# Side-chain requirements for an antibody Fv against the Pus10 THUMP domain

A protein surface that mixes charged and nonpolar side chains poses a double problem: a binder must cover the nonpolar groups while compensating the charges for any water it displaces. The target here, the THUMP domain of tRNA pseudouridine synthase Pus10 from Acidilobus saccharovorans, presents such a surface. None of these binders has been made or assayed, and all structures and binding effects are predictions.

Target sequence: QVYVELFGSPPEHRSCYICNDALDKFLDEMPQRVADAVKEWGGSTFLVGAKVDPGVIAREERIKAEFGLAFGESIKSEIKRELGKRAQQLGPKVSFDRPDVVVMVSFPDGSVSVQPRR

Starting Fv: VH: EVQLVQSGAEVKKPGASVKVSCKASGYTFTDYDMYWVRQAPGQGLEWIGEIDPDDDKKNFNEKFKSRATLTVDTSTSTAYLELSSLRSEDTAVYYCAREPAYAYWGQGTLVTVSS VL: DIQMTQSPSSLSASVGDRVTITCKASQNIDFYLAWFQQKPGKAPKGLIYSADTLQSGVPSRFSGSGSGTDFTLTISSLQPEDFATYYCQQFYSSYGTFGQGTKVEIK

Predicted structure:
């Protein structure tokens, strides 16, 4: 089918079918930027917040409907989970209770902003 | 301090609907997703769904998808769960909880469904 | 769906005992595991996040360990206020799944 020719086998655990490559690149590049943002703020603990472009969401929903595909985790949730995990390996620690900062990231454009704890 | 205050207990007949409110304070309401969970008498915790108050994006447990509606009113910092076509097995305490990782919980709302 | 299985379902213990509760995930969830305490008539209270990180204000007698699929909550010396039901919960996926609970009762 067209999907298989474009994407190979459907991802069973992934949050997006069309945006797989962009998401992989994002998850490779952003952890260092998240860790750097925490350090620039002067903190040692963080939590990742995420905004996903509505156009990306709309395209993924359309592909799901067109090919009868199931989604697992949301794109937002996968980004928050993976960036937290990967940035923690670079120094700062994920905190779900009173992080020093919340680091907001935007997918796919890669914008980063730091928000005060809360 | 973060607080989630829920509406009072409800008694409903089968086939009716119930709407539970959860008023948030002590943080910026649109910064965090709100989760909904229930607990039937003597049972464990069961996830119903979640809503992002910033963009109104929702995710549901498939079990509840056809009957549950999640909404928010950002002007009052209040989240709502509406459950329709109630059955006796929907009798439970319903909780709101705020991300991340269910760090903060409302006090619970008992919904009793009886004929 | 990711299933979380706790054991035991219940246990009886005395003040001062060391209590161990286990939680097994049906697939790898890395460190995305939380533990909660719930007393009758109350909402659950968070104890441990990220498998081993104590939430602020939680006594140091509580500890968590594990990664991947096997996780443990330990209470090193049980106190009267620790008699409660304990739940694990994965947050690897957005829809979060809870274990069935472990009731810790006074012997």
């Amino acid at each position: 089918q067209v999907y298989v020719e474009l994407f190979g086998s459907p991802p069973e655990h992934r949050s997006c079918y069309i945006c797989n490559d962009a998401l992989d690149k994002f998850l490779d590049e952003m952890p260092q930027r998240v860790a750097d943002a925490v350090k620039e703020w002067g903190g040692s603990t963080f939590l990742v917040g995420a905004k996903v472009d509505p156009g990306v969401i709309a395209r993924e929903e359309r592909i799901k409907a067109e090919f009868g595909l199931a989604f697992g985790e949301s794109i937002k949730s996968e980004i928050k989970r993976e960036l937290g995990k990967r940035a923690q390996q670079l120094g700062p620690k994920v905190s779900f209770d009173r992080p020093d900062v919340v680091v907001m990231v935007s997918f796919p454009d890669g914008s980063v902003s730091v928000q005060p704890r809360r | 301090e973060v607080q989630l205050v829920q509406s009072g207990a409800e008694v409903k007949k089968p086939g009716a609907s119930v709407k539970v409110s959860c008023k948030a304070s002590g943080y910026t309401f649109t910064d965090y997703d709100m989760y909904w969970v229930r607990q039937a008498p003597g049972q464990g915790l069961e996830w119903i769904g979640e809503i992002d108050p910033d963009d109104d994006k929702k995710n549901f447990n498939e079990k509840f998808k056809s009957r549950a509606t999640l909404t928010v009113d950002t002007s009052t910092s209040t989240a709502y769960l509406e459950l329709s076509s109630l059955r006796s097995e929907d009798t439970a305490v319903y909780y709101c909880a705020r991300e991340p990782a269910y760090a903060y919980w409302g006090q619970g709302t008992l919904v009793t469904v009886s004929s | 769906d990711i299933q979380m299985t706790q054991s035991p379902s219940s246990l009886s213990a005395s003040v001062g005992d060391r209590v161990t509760i286990t939680c097994k995930a049906s697939q790898n969830i890395d460190f995305y595991l939380a533990w909660f305490q719930q007393k009758p008539g109350k909402a659950p209270k968070g104890l441990i996040y990220s498998a081993d990180t104590l939430q602020s204000g939680v006594p140091s007698r509580f500890s968590g360990s594990g990664s991947g699929t096997d996780f443990t909550l330990t209470i090193s010396s049980l106190q009267p206020e620790d008699f409660a039901t304990y739940y694990c919960q994965q947050f690897y996926s957005s829809y979060g799944t809870f274990g069935q609970g472990t009731k810790v009762e006074i012997k």

Residues are numbered sequentially along each chain, without an antibody numbering scheme. Each step alters the working design, the best so far, and is compared with it.

## Light-chain and heavy-chain binding loops

Step 1 makes the light-chain changes D30E and Y32F in CDR-L1. The starting design cannot be placed reliably on the target, so its residues have no assignable contacts. Predicted binding is reduced. The longer acid and the missing hydroxyl leave the placement unresolved.

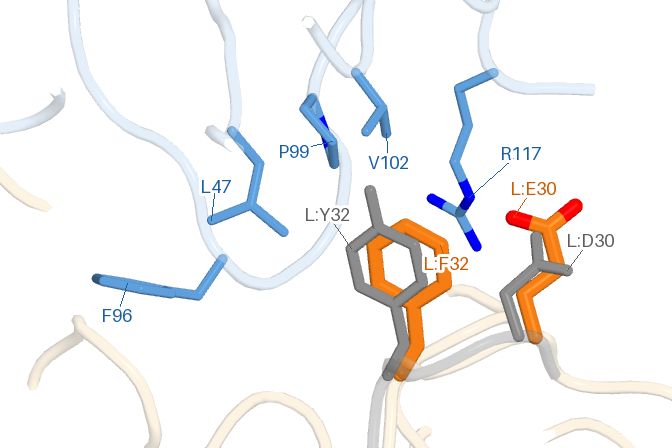
Light-chain D30E and Y32F with target Leu47, Phe96 and Arg117, the old binder overlaid on the new pose (old side chains gray, new ones orange, target residues blue). The close-ups each come from a single predicted structure, whose polar contacts are dashed; the text goes by what most predictions agree on, which may be fewer bonds.

Step 2 combines light-chain D30E with light-chain S93T in CDR-L3 and heavy-chain D54N, which neutralizes a CDR-H2 acid. This variant is a poorer predicted binder, and it has no dependable contacts to explain why.

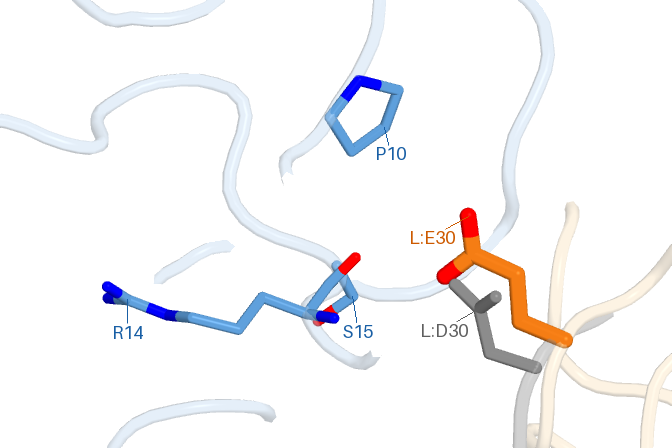
Light-chain D30E with target Pro10, Arg14 and Ser15, the old binder overlaid on the new pose.

In step 3, heavy-chain Y32F removes a hydroxyl from CDR-H1, while light-chain F91Y adds one to CDR-L3. The pair is expected to hurt, and the binding mode remains uncertain.

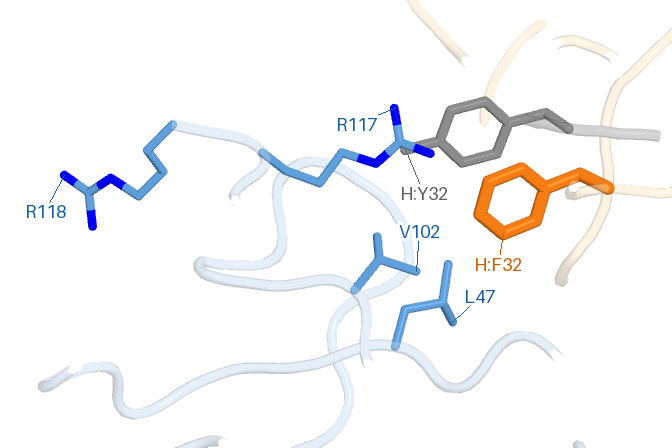
Heavy-chain Y32F with target Leu47, Val102 and Arg117.

Step 4 exchanges the same CDR-H1 ring for a flexible thioether through heavy-chain Y32M, alongside light-chain S93N. By the model, the variant is less likely to bind. Again no trustworthy interface emerges.

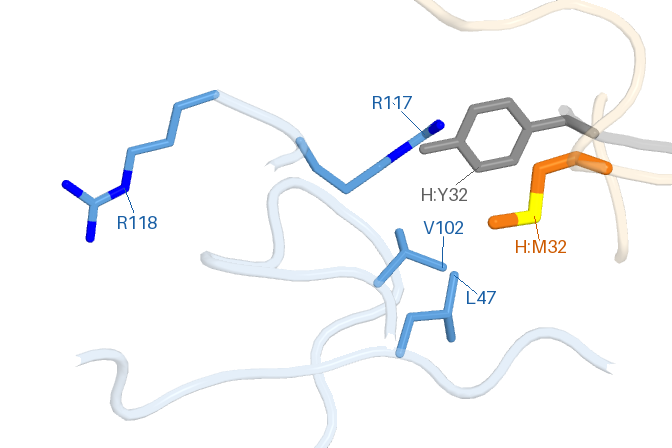
Heavy-chain Y32M with target Leu47, Val102 and Arg117.

Step 5 removes a negative charge from CDR-H3 with heavy-chain E99Q and adds one to CDR-L3 with light-chain S93D. Predicted binding is reduced, with the orientation still undefined. The starting sequence remains the working design.

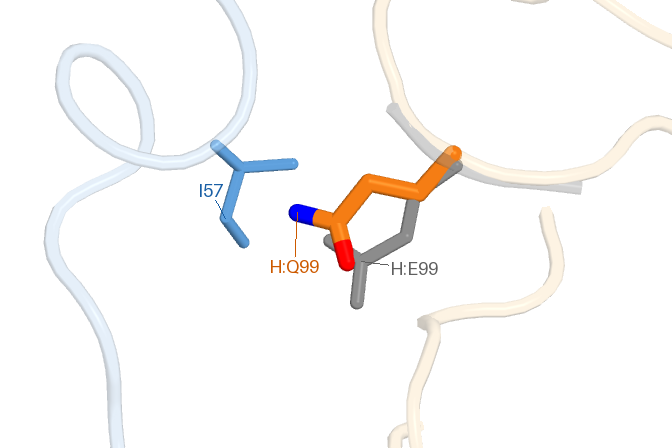
Heavy-chain E99Q with target Ile57, the old binder overlaid on the new pose.

## The target's helical face

Step 6 reverses a CDR-H2 charge with heavy-chain K57E, together with heavy-chain E99W and light-chain D30E. The replaced residues have no established partners. The result is a far better predicted binder and becomes the working design.

A defined interface appears. Heavy-chain Glu57 forms a salt bridge with target Lys76, light-chain Glu30 forms one with target Lys85, and heavy-chain Trp99 grazes target Ser77. The charge reversal plausibly turns repulsion into attraction, while Trp99 may reshape its loop or avoid the burial of an acid. No change is isolated, although steps 1 and 2 show that D30E does not guarantee a gain.

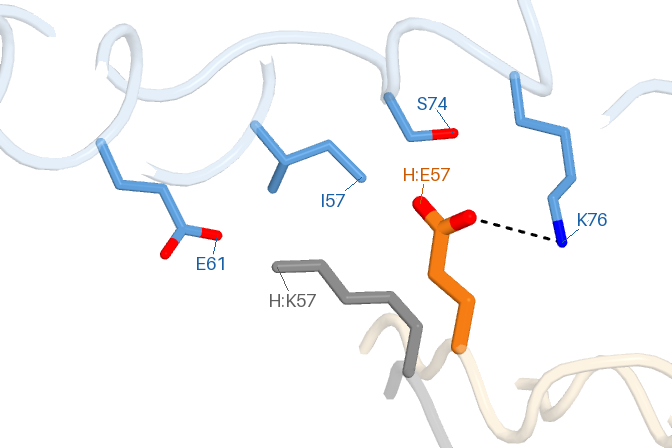
Heavy-chain K57E with target Ile57, Glu61, Ser74 and Lys76.

Step 7 pairs heavy-chain K58T with light-chain Y32F. Heavy-chain Lys58 has no persistent target contact, whereas light-chain Tyr32 lies against target Arg81 and hydrogen-bonds to its backbone. The changes are predicted to destabilize the complex severely. The Fv loses its defined placement, possibly because phenylalanine cannot supply that hydrogen bond.

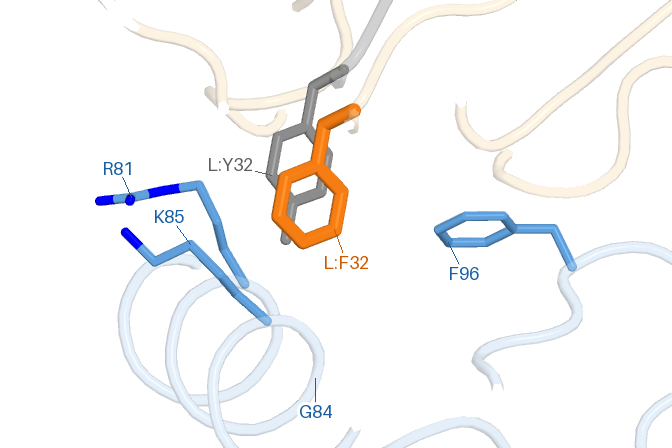
Light-chain Y32F with target Arg81, Gly84, Lys85 and Phe96.

## The target's Phe96 loop and its surroundings

Step 8 shifts a hydroxyl along CDR-L3 through light-chain F91Y and Y92F. Light-chain Phe91 rests against target Phe96, and its neighbor Tyr92 meets target Arg81 through packing and a hydrogen bond from its own backbone. Predicted binding is reduced. The new Tyr91 only brushes Phe96, and Phe92 keeps the packing but loses the hydrogen bond. Since that bond does not use the hydroxyl, a small loop displacement is a likely cause.

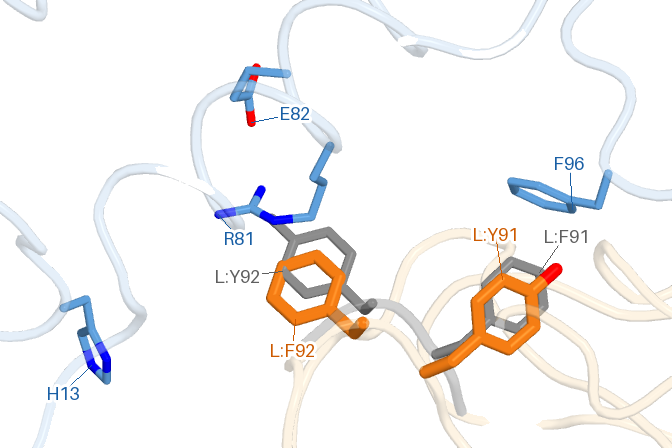
Light-chain F91Y and Y92F with target Arg81, Glu82 and Phe96.

Step 9 introduces heavy-chain Y104T and light-chain S93Q. The CDR-H3 tyrosine contacts and hydrogen-bonds to target Asp97, while the serine just reaches target Glu73. This variant is much less likely to bind, by the model, and has no reliable orientation. Threonine is probably too short to reach Asp97, though the glutamine may also contribute.

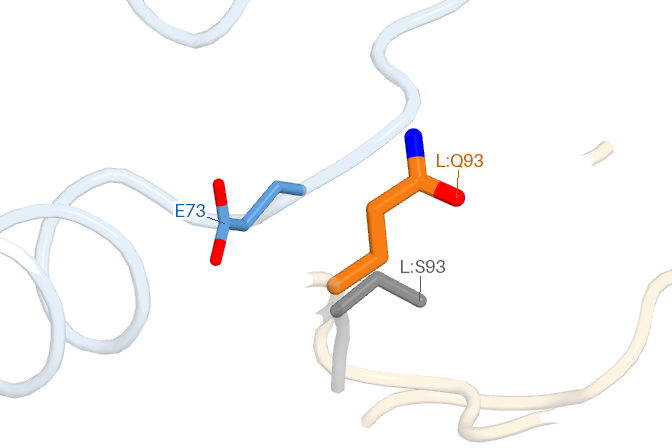
Light-chain S93Q with target Glu73.

Step 10 consists of heavy-chain Y32R and light-chain Y95I. Heavy-chain Tyr32 sits against target Leu47 and Phe96 and hydrogen-bonds to the target backbone at Phe96 and Asp97. Light-chain Tyr95 covers target Gly72. The combination is expected to hurt greatly. No clear complex remains, and charged, flexible arginine is plausibly a poor substitute for a ring that provides both nonpolar packing and a well-placed hydroxyl.

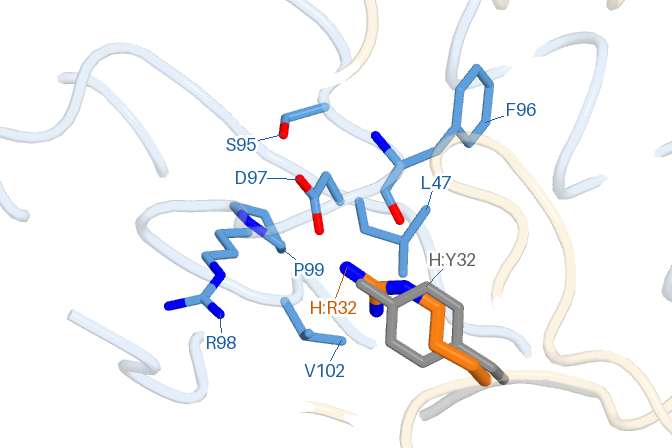
Heavy-chain Y32R with target Leu47, Phe96 and Asp97, the variant overlaid on the earlier pose.

In step 11, light-chain Y49F alters a framework residue touching target Phe96, and light-chain Y92H alters a partner of target Arg81. Predicted binding is sharply reduced, and the placement becomes uncertain. The smaller, more polar histidine may support Arg81 less well, but a role for the Tyr49 hydroxyl cannot be excluded.

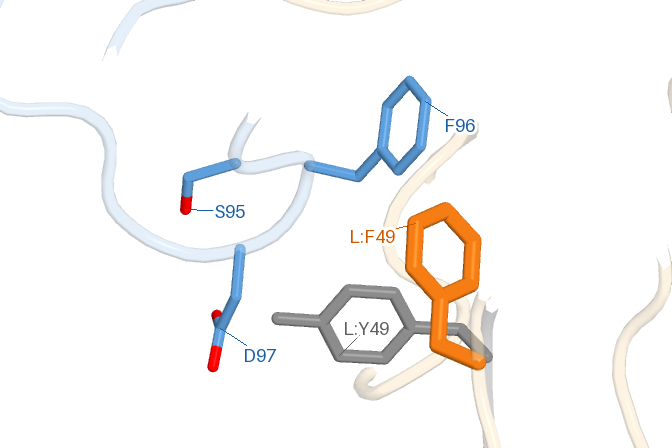
Light-chain Y49F with target Ser95, Phe96 and Asp97, the variant overlaid on the earlier pose.

## The light-chain side of the interface

Step 12 makes light-chain F31V and Y32H. The phenylalanine lies along target Lys85, and the tyrosine engages target Arg81 through packing and a hydrogen bond. A much poorer predicted binder results, without a settled binding mode. Large rings can shield the hydrocarbon stems of lysine and arginine, and these smaller replacements probably cover less of them.

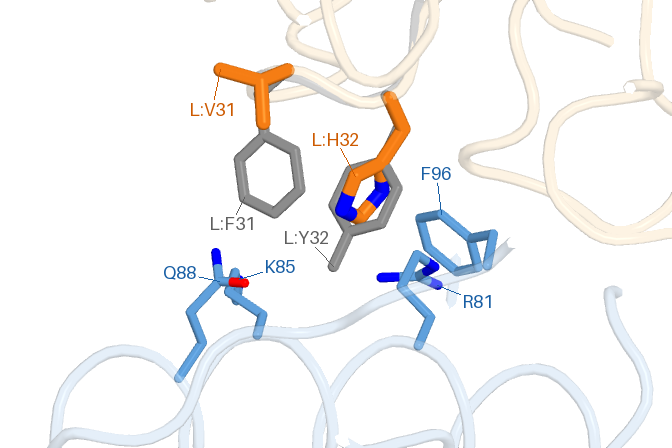
Light-chain F31V and Y32H with target Arg81 and Lys85, the variant overlaid on the earlier pose.

Step 13 applies light-chain S93T and Y95R, where the serine skims target Glu73 and the tyrosine rests on target Gly72. The changes are predicted to stabilize the complex, and both enter the working design.

Light-chain Thr93 now packs against Glu73, while Arg95 beside it contacts Gly72 only lightly. Elsewhere, heavy-chain Thr28 gains a hydrogen bond to target Arg117. Threonine's extra methyl may improve the fit, and arginine may suit the nearby acid, although no salt bridge to it appears. Their contributions cannot be separated.

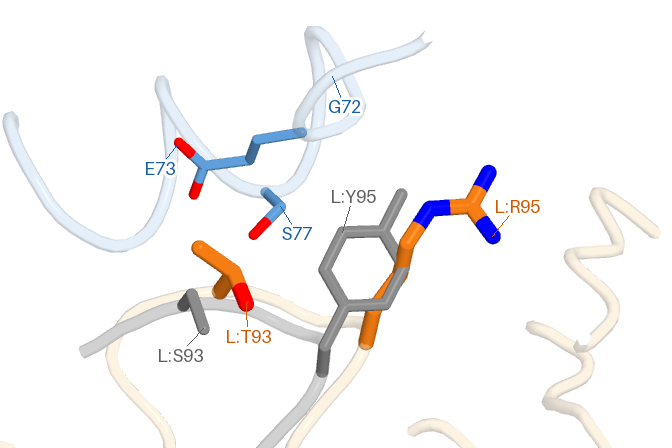
Light-chain S93T and Y95R with target Gly72, Glu73 and Ser77.

## CDR-H1, CDR-H2 and their target partners

Step 14 combines heavy-chain D31E and D52W with light-chain S50M. The aspartates form salt bridges with target Arg117 and Lys76, respectively, and the CDR-L2 serine has marginal contact with target Phe96. The set is expected to hurt substantially. The Fv no longer docks convincingly, perhaps because tryptophan removes a charge partner and all the replacements demand more room.

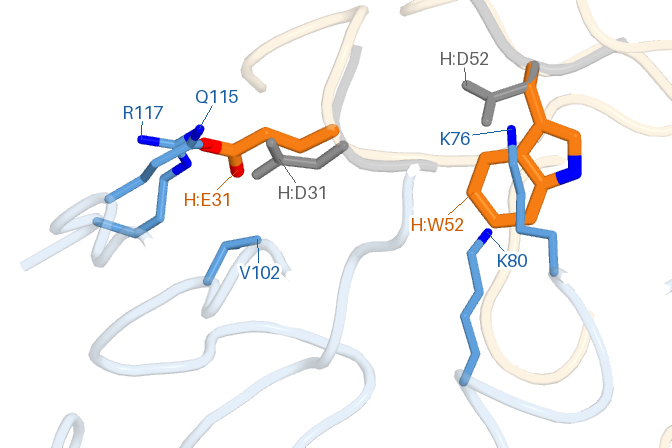
Heavy-chain D31E and D52W with target Lys76, Lys80 and Arg117, the variant overlaid on the earlier pose.

Step 15 brings in heavy-chain T28D and light-chain T93K. The first threonine touches and hydrogen-bonds to target Arg117, and the second sits against target Glu73. By the model, binding becomes far less likely, and no dependable geometry remains. Each new charge is opposite to that of its target neighbor, which suggests that shape matters more than charge at one or both positions.

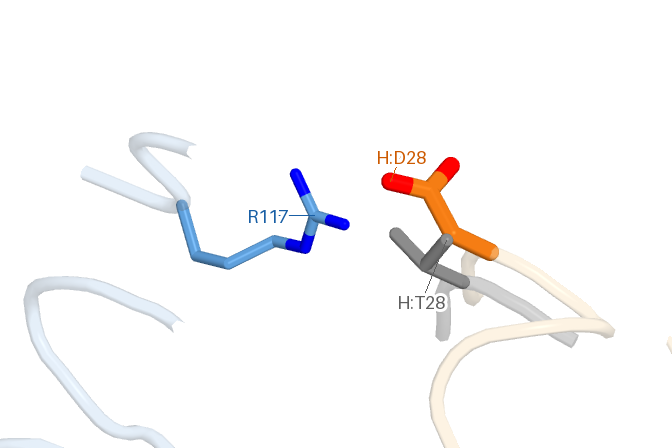
Heavy-chain T28D with target Arg117, the variant overlaid on the earlier pose.

In step 16, heavy-chain E57D shortens an acid paired with target Lys76, and light-chain T93S removes a methyl beside target Glu73. Predicted binding is greatly reduced, and the interface is no longer well defined. Even these conservative changes may leave a salt bridge out of reach or a gap in the packing.

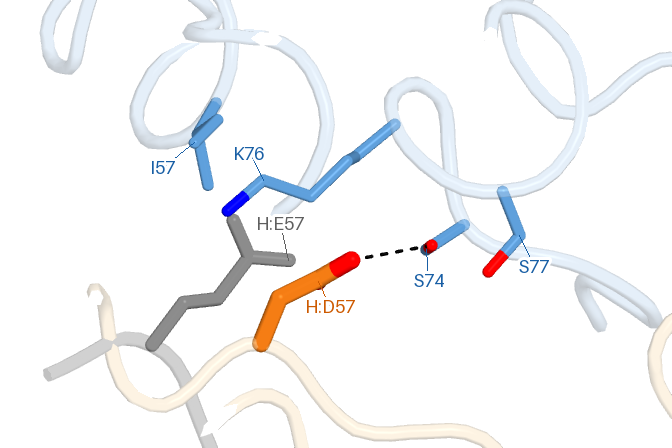
Heavy-chain E57D with target Ile57, Ser74, Lys76 and Ser77.

Step 17 makes heavy-chain Y32F and P100S. The tyrosine contacts target Leu47 and Phe96 and bonds to the target backbone at Phe96 and Asp97, while the CDR-H3 proline leans on Phe96. The pair is predicted to destabilize the complex strongly.

Heavy-chain Ser100 still touches Phe96, but heavy-chain Phe32 retains only Leu47. Heavy-chain Thr28 also loses its hold on target Arg117, and heavy-chain Tyr104 its hydrogen bond to Asp97. The Tyr32 hydroxyl probably helps align this region, although losing proline's rigidity could also spread the disturbance.

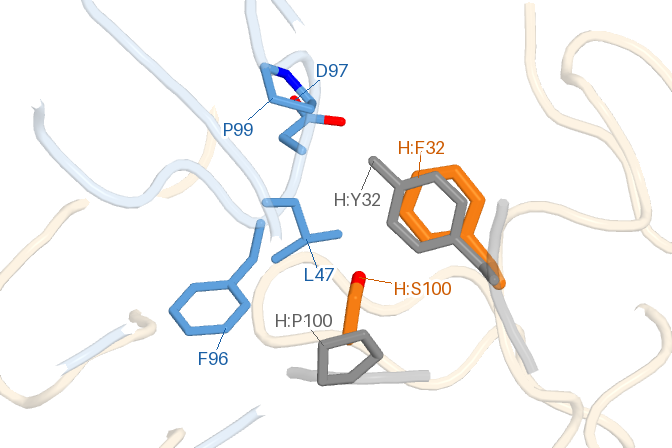
Heavy-chain Y32F and P100S with target Leu47, Phe96, Asp97 and Pro99.

Step 18 joins heavy-chain D54N and K58T in CDR-H2. The aspartate forms a salt bridge with target Lys51, and the replaced lysine has no lasting partner on the target. Predicted binding is improved, and both changes are kept.

Heavy-chain Asn54 makes only glancing contact with target Lys51 and Met104, and heavy-chain Thr58 gains no stable partner, so the contacts do not explain the gain. Less crowding of charges within the loop is one possibility. The tolerance of K58T here points to light-chain Y32F as the likelier liability in step 7.

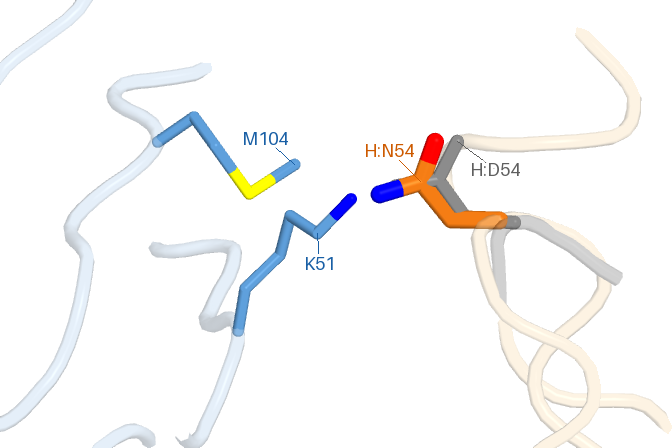
Heavy-chain D54N with target Lys51 and Met104.

## The whole interface

The design from step 18 is the best overall, a far better predicted binder than the start, with a confidently modelled interface. It carries heavy-chain D54N, K57E, K58T and E99W, and light-chain D30E, S93T and Y95R.

Final Fv: VH: EVQLVQSGAEVKKPGASVKVSCKASGYTFTDYDMYWVRQAPGQGLEWIGEIDPNDDETNFNEKFKSRATLTVDTSTSTAYLELSSLRSEDTAVYYCARWPAYAYWGQGTLVTVSS VL: DIQMTQSPSSLSASVGDRVTITCKASQNIEFYLAWFQQKPGKAPKGLIYSADTLQSGVPSRFSGSGSGTDFTLTISSLQPEDFATYYCQQFYTSRGTFGQGTKVEIK

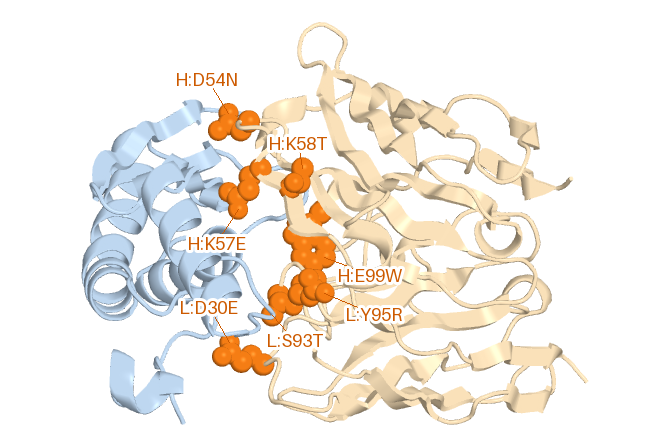
The final complex, with the target pale blue, the binder pale orange and side chains that differ from the start as orange spheres.

The predictions favor a nonpolar enclosure for target Phe96, built from heavy-chain Tyr32, Pro100 and Ala101 and light-chain Tyr49 and Phe91. Polar groups secure the same loop: heavy-chain Tyr32 and Arg98 bond to its backbone, while heavy-chain Arg98 and Tyr104 engage target Asp97.

Around this core, they favor acids of suitable length opposite the target's bases. Heavy-chain Asp52, Asp55 and Glu57 meet target Lys76, heavy-chain Asp33 meets Lys80, heavy-chain Asp31 meets Arg117, and light-chain Glu30 meets Lys85. They also favor light-chain Tyr32 and Tyr92 against target Arg81, and compact threonines at heavy-chain 28 and light-chain 93.

Because the changes come in groups, individual preferences remain inferences. The predictions nonetheless disfavor shrinking the rings around target Phe96 and Arg81, removing the hydroxyl from either chain's Tyr32, shortening heavy-chain Glu57, and replacing a well-fitted neutral residue merely because an opposite charge lies nearby.